# Side-chain swaps in a nanobody designed against holo-[acyl-carrier-protein] synthase

The target was bacterial holo-[acyl-carrier-protein] synthase.

Target sequence: MIIGVGTDLVEIARIAQSIERLGERFIDRILTAAEKERWSEISNLEKANSFVAKRFAAKEAAVKALGTGIGLGVSFQHFNVSNLPSGQPVLTVDESIIARYDFPVSWHLSLTDEKAYAQAFVILESK

Starting nanobody, numbered sequentially along the chain: QVQLVESGGGSVQAGGSLRLSCAASGYTSDIKTMGWFRQAPGKEREGVAALITKSGRTYYADSVKGRFTVSLDNAKNTVYLQMNSLKPEDTALYYCAASERYYGPSLSPSKIDYWGQGTQVTVSA

Predicted starting complex, target first:
């Protein structure tokens, strides 16, 4: 059963501007430690900014599917985006968030980008 | 600890070029960002350029984009600043900087763990 659906569309230039203004403070707010290591490996600045924009969009979409938004015990750090060898994105959600359900849940994530934008789509469903 | 030793400063006429070098020694394996700051007389120290050591990704102040290039020789643990098309406004004491954290996106001095002693660059009209 679908519990929630969320989507988010993010202008990559706006993310780039936030990084320029706030620096590592912005990166540390949005990215987990694992995601930050991957970010540090990207040599191309535009791809590095798109990487951050995709994670921002993914986590905004995830909290929309959850129905809470960021705050009051829900932060960007509760969500982690990794990739399968195929490149498929995988959303992993902290146990403190999942514990609000007394049944198993599944998270599904799709990410895409176009030259100016990153988009994420998240489905939260009961197993 | 990390030690940073700058070289390559000097005097040059406007339009000229200089190449600064900064050799890093000591426990450098944890250094994530290296770069350059500068301080002109009567002004605050400002970020010039930074490089993430793992990927080589670079960041530049708007005032130097297109004229300056930061690079790293990993084998020598040496960061360089190639300064072209120099202007009198580039006259400053140039500092090598290194951090165990990522400061490059903002070019912020607040995250700097290690500073060099500085090398003077003077650009005459």
């Amino acid at each position: 059963m679908i519990i929630g659906v969320g989507t988010d569309l993010v202008e990559i230039a706006r993310i780039a501007q936030s990084i320029e203004r706030l620096g590592e403070r912005f990166i540390d707010r949005i990215l987990t430690a694992a995601e930050k290591e991957r970010w540090s490996e990207i040599s191309n600045l535009e791809k590095a900014n798109s990487f951050v924009a995709k994670r921002f969009a993914a986590k905004e979409a995830a909290v929309k599917a959850l129905g809470t938004g960021i705050g009051l015990g829900v932060s960007f750090q509760h969500f982690n985006v990794s990739n399968l060898p195929s490149g498929q994105p995988v959303l992993t959600v902290d146990e403190s968030i999942i514990a609000r359900y007394d049944f198993p849940v599944s998270w599904h994530l799709s990410l895409t980008d176009e030259k100016a934008y990153a988009q994420a789509f998240v489905i939260l469903e009961s197993k | 600890q990390v030690q940073l030793v700058e070289s390559g400063g000097g005097s040059v006429q406007a339009g000229g070029s200089l190449r600064l070098s900064c050799a890093a020694s000591g426990y450098t394996s944890d250094i994530k960002t290296m770069g350059w700051f500068r301080q002109a007389p009567g002004k605050e120290r400002e970020g010039v350029a930074a490089l993430i050591t793992k990927s080589g990704r670079t960041y530049y102040a708007d005032s130097v984009k297109g004229r300056f290039t930061v690079s790293l020789d990993n084998a020598k643990n040496t960061v360089y600043l190639q300064m072209n098309s120099l202007k009198p406004e580039d006259t400053a004491l140039y500092y090598c900087a290194a951090s165990e954290r990522y400061y490059g996106p903002s070019l912020s001095p607040s995250k700097i763990d290690y500073w060099g002693q500085g090398t003077q660059v003077t650009v005459s009209a």

Every structure here, and every gain, loss or lack of change, was estimated by computation rather than measured.

## I52F + Y103M + G104F

The variant I52F + Y103M + G104F ranked far higher than the starting design and became the parent sequence. In the binder's CDR3, Gly104 had made no lasting contact, whereas Phe104 lay against target Ile19, Gly23, Glu24 and Trp39. Glycine leaves a helix surface exposed, so an aromatic ring could plausibly cover Gly23 and reach its nonpolar neighbors. In CDR2, Phe52 kept Ile52's contact with target Trp39 but lost Ser40. Met103 gave up Tyr103's faint contact with target Glu24.

Elsewhere, binder Lys65 formed a salt bridge with target Glu20, and binder Ser106 hydrogen-bonded to that residue's backbone. Binder Lys32 lost its salt bridge to target Glu37. This variant alone could not divide the credit among the swaps.

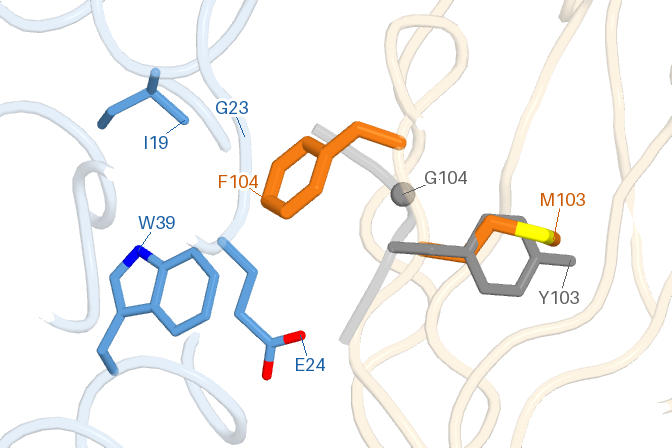
G104F and Y103M beside target Ile19, Gly23, Glu24 and Trp39, with old side chains gray, new ones orange and target residues blue. Only one of the repeated predictions is pictured each time, with dashes for its possible hydrogen bonds; the text follows the consensus of the predictions, so the two can differ.

## Y59R + F104Y

The calculation strongly disfavored Y59R + F104Y. In the parent, Tyr59 of CDR2 rested on target Glu20 and Leu45, but the variant could not be placed reliably on the target. Arginine replaced a flat ring with a flexible, charged chain, while Tyr104 brought a hydroxyl to a largely nonpolar patch. Either could have been responsible.

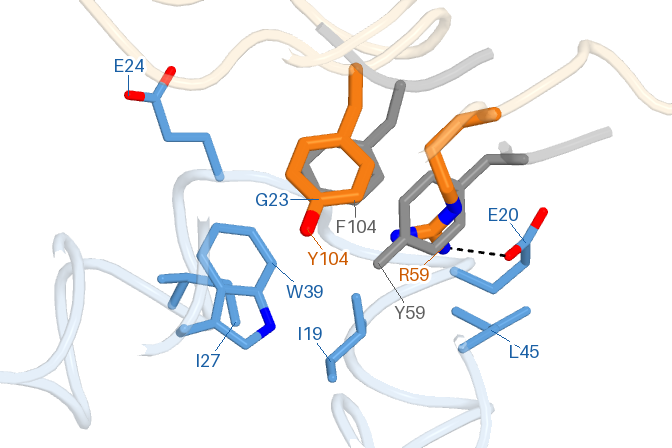
F104Y and Y59R near target Ile19, Glu20, Gly23, Glu24, Trp39 and Leu45.

## F104G

Reverting the binder with F104G was predicted to weaken binding greatly. Without the ring that had covered target Ile19, Gly23, Glu24 and Trp39, no dependable binding pose emerged. This single swap showed that the parent relied on Phe104, probably as a hydrophobic anchor.

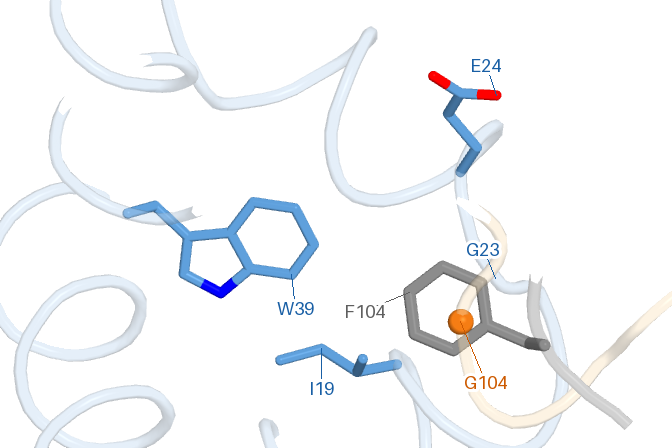
F104G, with the variant laid onto the parent's pose, beside target Ile19, Gly23, Glu24 and Trp39.

## S106T

S106T, in CDR3, ranked lower than the parent. Ser106 had hydrogen-bonded to the backbone of target Glu20, whereas Thr106 only grazed Glu20, Arg21 and Gly23. Binder Tyr102 also lost contact with target Glu24. Threonine retains a hydroxyl, but its extra methyl may have prevented a close approach to the helix.

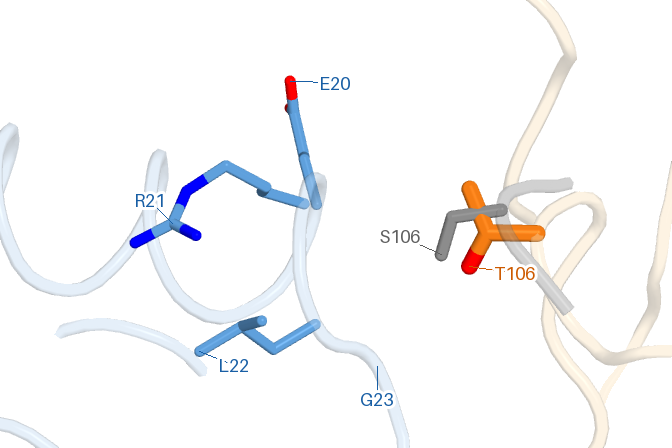
S106T beside target Glu20, Arg21, Leu22 and Gly23.

## L107S

The calculation favored L107S, and this variant became the parent sequence. Neither leucine nor serine at this CDR3 position made lasting contact with the target, so the contacts did not explain the gain. An effect on the loop's shape was one possibility.

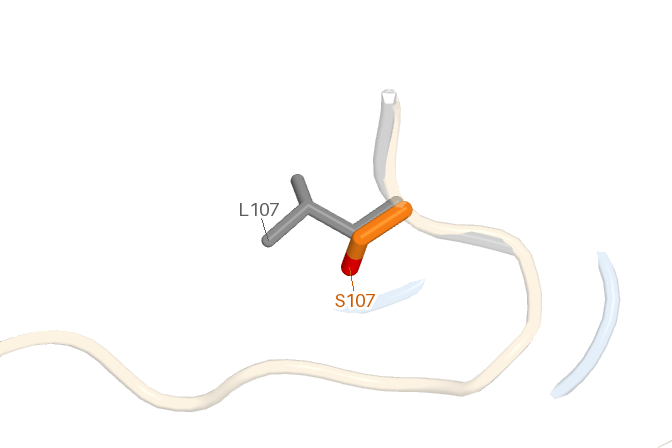
L107S, with no target residue close enough to be drawn.

## Y59E

With Y59E, predicted binding weakened. The binder adopted a different pose, trading Tyr59's contacts with target Glu20 and Leu45 for Glu59 against target Gly23. The new carboxylate hydrogen-bonded to the backbone of target Glu24 but also sat near its negative charge. An acid seemed a poor substitute for a ring on this already acidic surface.

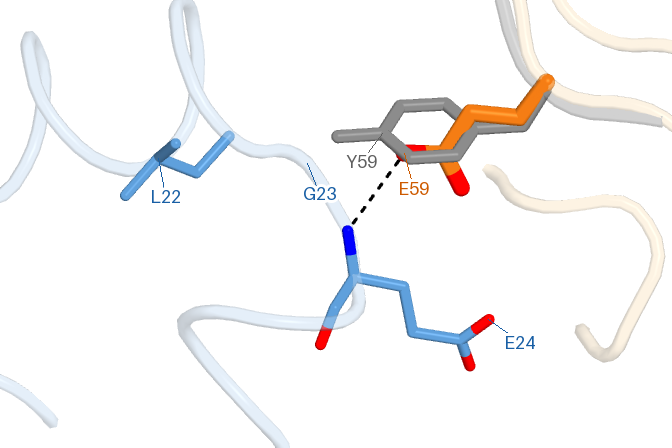
Y59E, with the old binder laid onto the new pose, near target Leu22, Gly23 and Glu24.

## S55I

The CDR2 swap S55I was disfavored by the calculation. Ser55 had touched target Glu41 and hydrogen-bonded to the backbone of Ser40. Ile55 touched target Glu41 and Ser43 but had no hydroxyl for that bond, and binder Tyr59 lost contact with target Glu20. Nonpolar bulk apparently could not replace a hydrogen bond at this helix end.

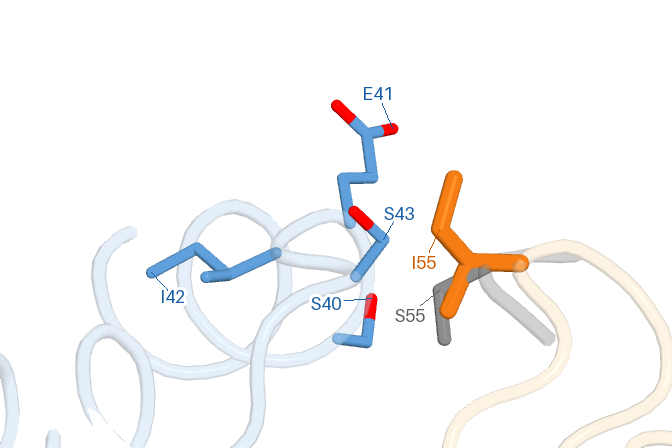
S55I beside target Ser40, Glu41, Ile42 and Ser43.

## S55R + F104L + S106K

S55R + F104L + S106K ranked far below the parent. Salt bridges appeared from binder Arg55 to target Glu41 and from binder Lys111 to target Glu24. However, the serines' hydrogen bonds to the backbones of target Ser40 and Glu20 were gone, and Lys106 instead lay against target Arg21. Leu104 still touched target Gly23 and Glu24 but missed Ile19 and Trp39. Exposed charge pairs, which compete with water, probably could not offset the combined losses.

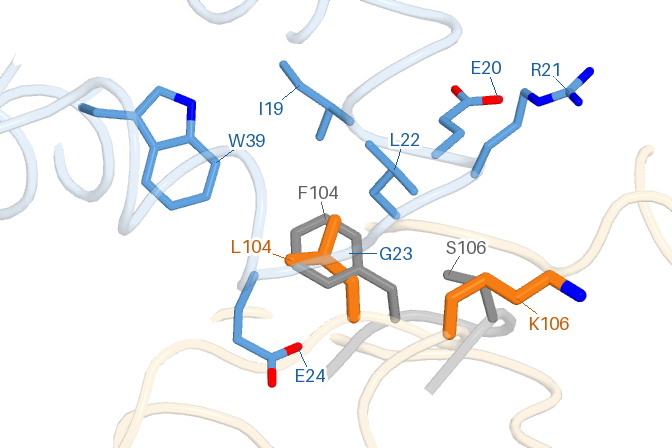
F104L and S106K near target Ile19, Glu20, Arg21, Gly23, Glu24 and Trp39.

## S55A + Y59G + F104I

A large drop in predicted binding followed S55A + Y59G + F104I. The complex was too uncertain for new contacts to be read. The binder had lost the hydroxyl that bonded to target Ser40, the ring on Glu20 and Leu45, and the ring beside Ile19 and Trp39. Their separate costs could not be distinguished.

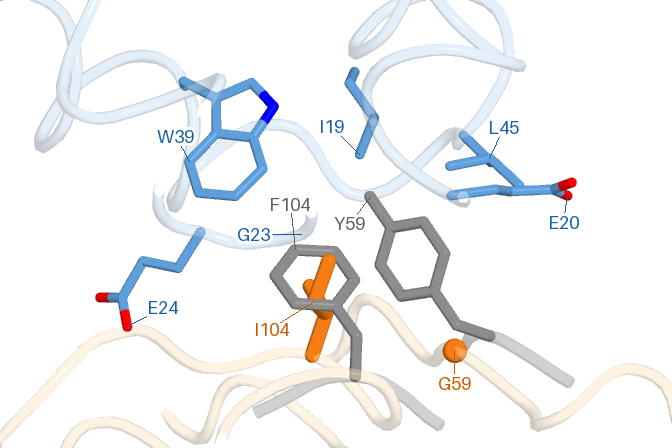
F104I and Y59G near target Ile19, Glu20, Gly23, Glu24, Trp39 and Leu45.

## Y59M

Y59M ranked much lower than the parent. Met59 preserved the contact with target Leu45 but not Glu20, while binder Arg57 gained a contact with target Ser43. Hydrophobicity alone seemed insufficient where tyrosine had spanned Glu20 and Leu45. The contacts did not explain why methionine fared worse than glutamate.

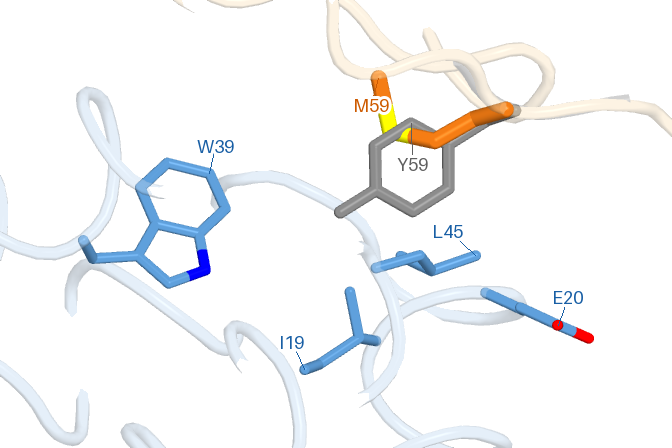
Y59M near target Ile19, Glu20, Trp39 and Leu45.

## R57Y + S106L

The pair R57Y + S106L was heavily disfavored. No trustworthy pose was found. In the parent's CDR2, Arg57 had hydrogen-bonded to the backbones of target Trp39 and Ile42 while lying along Trp39, Leu45 and Ala48. Tyrosine lacks arginine's multiple hydrogen-bond donors, and Leu106 could not reproduce serine's bond to target Glu20. Either loss may have mattered.

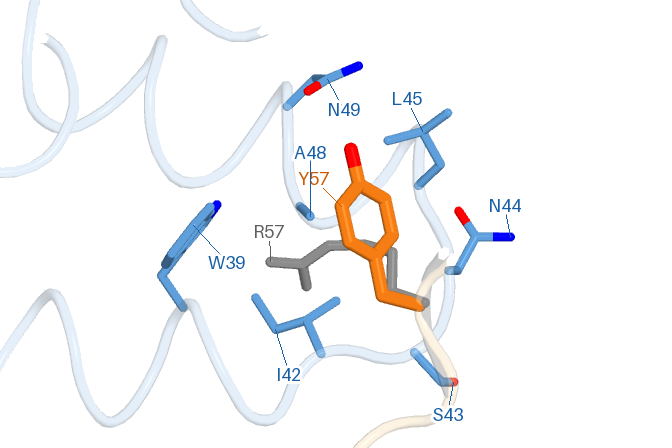
R57Y, with the variant laid onto the parent's pose, near target Trp39, Ile42, Ser43, Leu45 and Ala48.

## Y59K + Y102I + F104L

Y59K + Y102I + F104L was predicted to weaken binding substantially. The pose shifted, with Lys59 touching target Trp39 instead of Glu20 and Leu45. In CDR3, Tyr102 had covered target Lys36, Trp39 and Ser40 and hydrogen-bonded to Ser40. Ile102 lost Trp39 and that bond, though its backbone bonded to Lys36. Leu104 missed target Ile19, and binder Ser106 switched its hydrogen bond from target Glu20 to Glu24. Together, the aromatic rings had probably helped hold the binder in register.

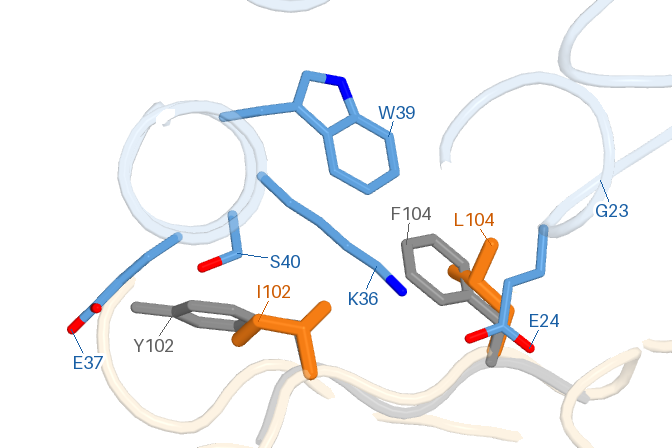
Y102I and F104L, with the old binder laid onto the new pose, near target Gly23, Glu24, Lys36, Trp39 and Ser40.

## S55V + Y59A + F104H

The variant S55V + Y59A + F104H fell far down the ranking. Its placement on the target was unresolved. Val55 lacked the hydroxyl for target Ser40, Ala59 was likely too short to span Glu20 and Leu45, and His104 offered a smaller, more polar ring to Ile19 and Trp39. No one swap could be singled out.

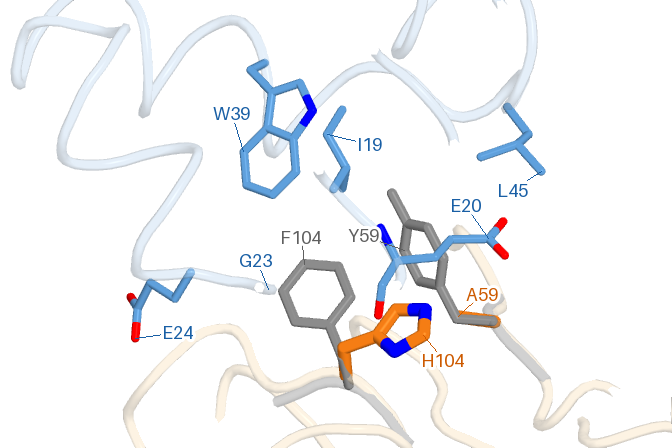
F104H and Y59A, with the variant laid onto the parent's pose, near target Ile19, Glu20, Gly23, Glu24, Trp39 and Leu45.

## F52N

The calculation strongly disfavored F52N. Phe52 had rested against target Trp39, whereas Asn52 only brushed Ser40. Binder Tyr59 also lost target Glu20, and binder Tyr102 lost its hydrogen bond to target Ser40. A large nonpolar side chain on the tryptophan thus seemed to support neighboring contacts too. Whether phenylalanine outperformed the original isoleucine was not tested separately.

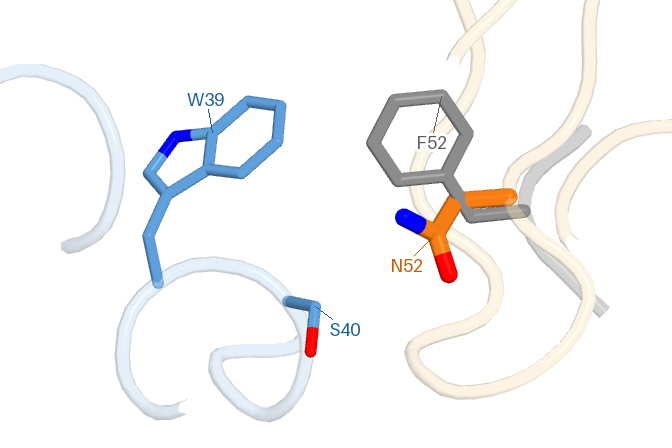
F52N beside target Trp39 and Ser40.

## S55R + Y59F + S106Q

For S55R + Y59F + S106Q, predicted binding was much weaker. No reliable complex was obtained. Longer side chains replaced the serines that had bonded to the backbones of target Ser40 and Glu20, and may have fitted poorly. Phe59 kept the ring but dropped the hydroxyl, whose importance this combination could not establish.

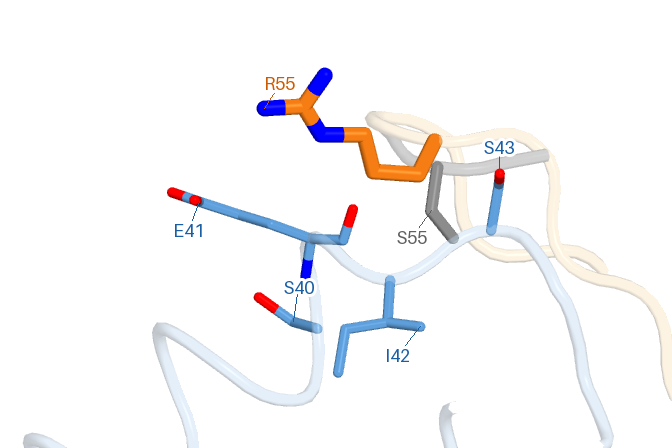
S55R beside target Ser40, Glu41, Ile42 and Ser43.

## T33S + K111D

T33S + K111D ranked higher and became the parent sequence. Neither position 33 in CDR1 nor 111 in CDR3 held a lasting target contact in the parent or the variant. However, binder Arg101 now lay against target Glu24 and formed salt bridges with Glu24 and Asp28. The swaps may have repositioned that arginine indirectly, though their contributions were not separated.

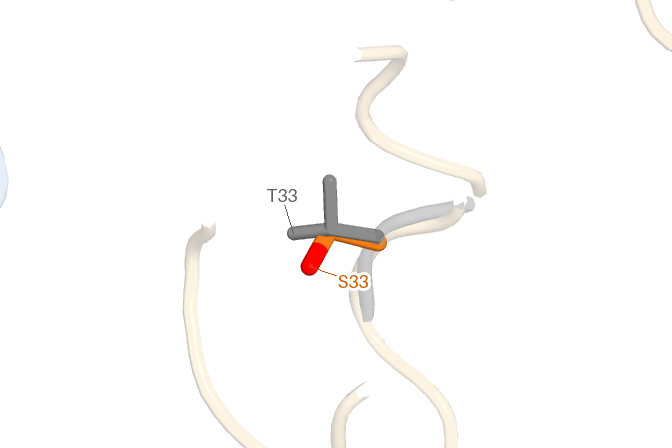
T33S, with no target residue close enough to be drawn.

## The overall best design

The best design carried T33S + I52F + Y103M + G104F + L107S + K111D. It ranked far above the start, and its interface was predicted with confidence.

Final sequence: QVQLVESGGGSVQAGGSLRLSCAASGYTSDIKSMGWFRQAPGKEREGVAALFTKSGRTYYADSVKGRFTVSLDNAKNTVYLQMNSLKPEDTALYYCAASERYMFPSSSPSDIDYWGQGTQVTVSA

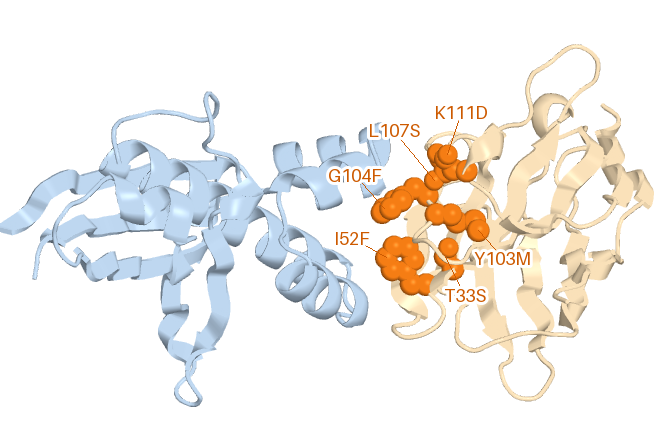
The whole final complex, with the target pale blue, the binder pale orange and side chains that differ from the start as orange spheres.

## What this target wants from a binder

The predictions favored large, nonpolar or aromatic binder side chains around target Trp39. Phe104 covered it together with Ile19, Gly23 and Glu24, Phe52 rested on it, and Tyr102 linked it to Lys36 and Ser40. Nearby, binder Tyr59 spanned target Glu20 and Leu45. Single swaps supported the choices at 52, 59 and 104, while Tyr102 was changed only in combination.

Hydrogen bonds to the target backbone complemented this packing. The calculation preferred small hydroxyl side chains at binder positions 55 and 106, reaching target Ser40 and Glu20. Binder Arg57 bonded to target Trp39 and Ile42, although its contribution was never isolated. Binder Lys54, Lys65 and Arg101 supplied positive partners for target Glu41, Glu20, and Glu24 with Asp28, respectively.

The predictions argued against removing the aromatic rings, enlarging the bonding serines, placing an acid at 59, or trading close packing and backbone hydrogen bonds for extra salt bridges. They also favored some swaps without direct target contact, most clearly serine at binder position 107.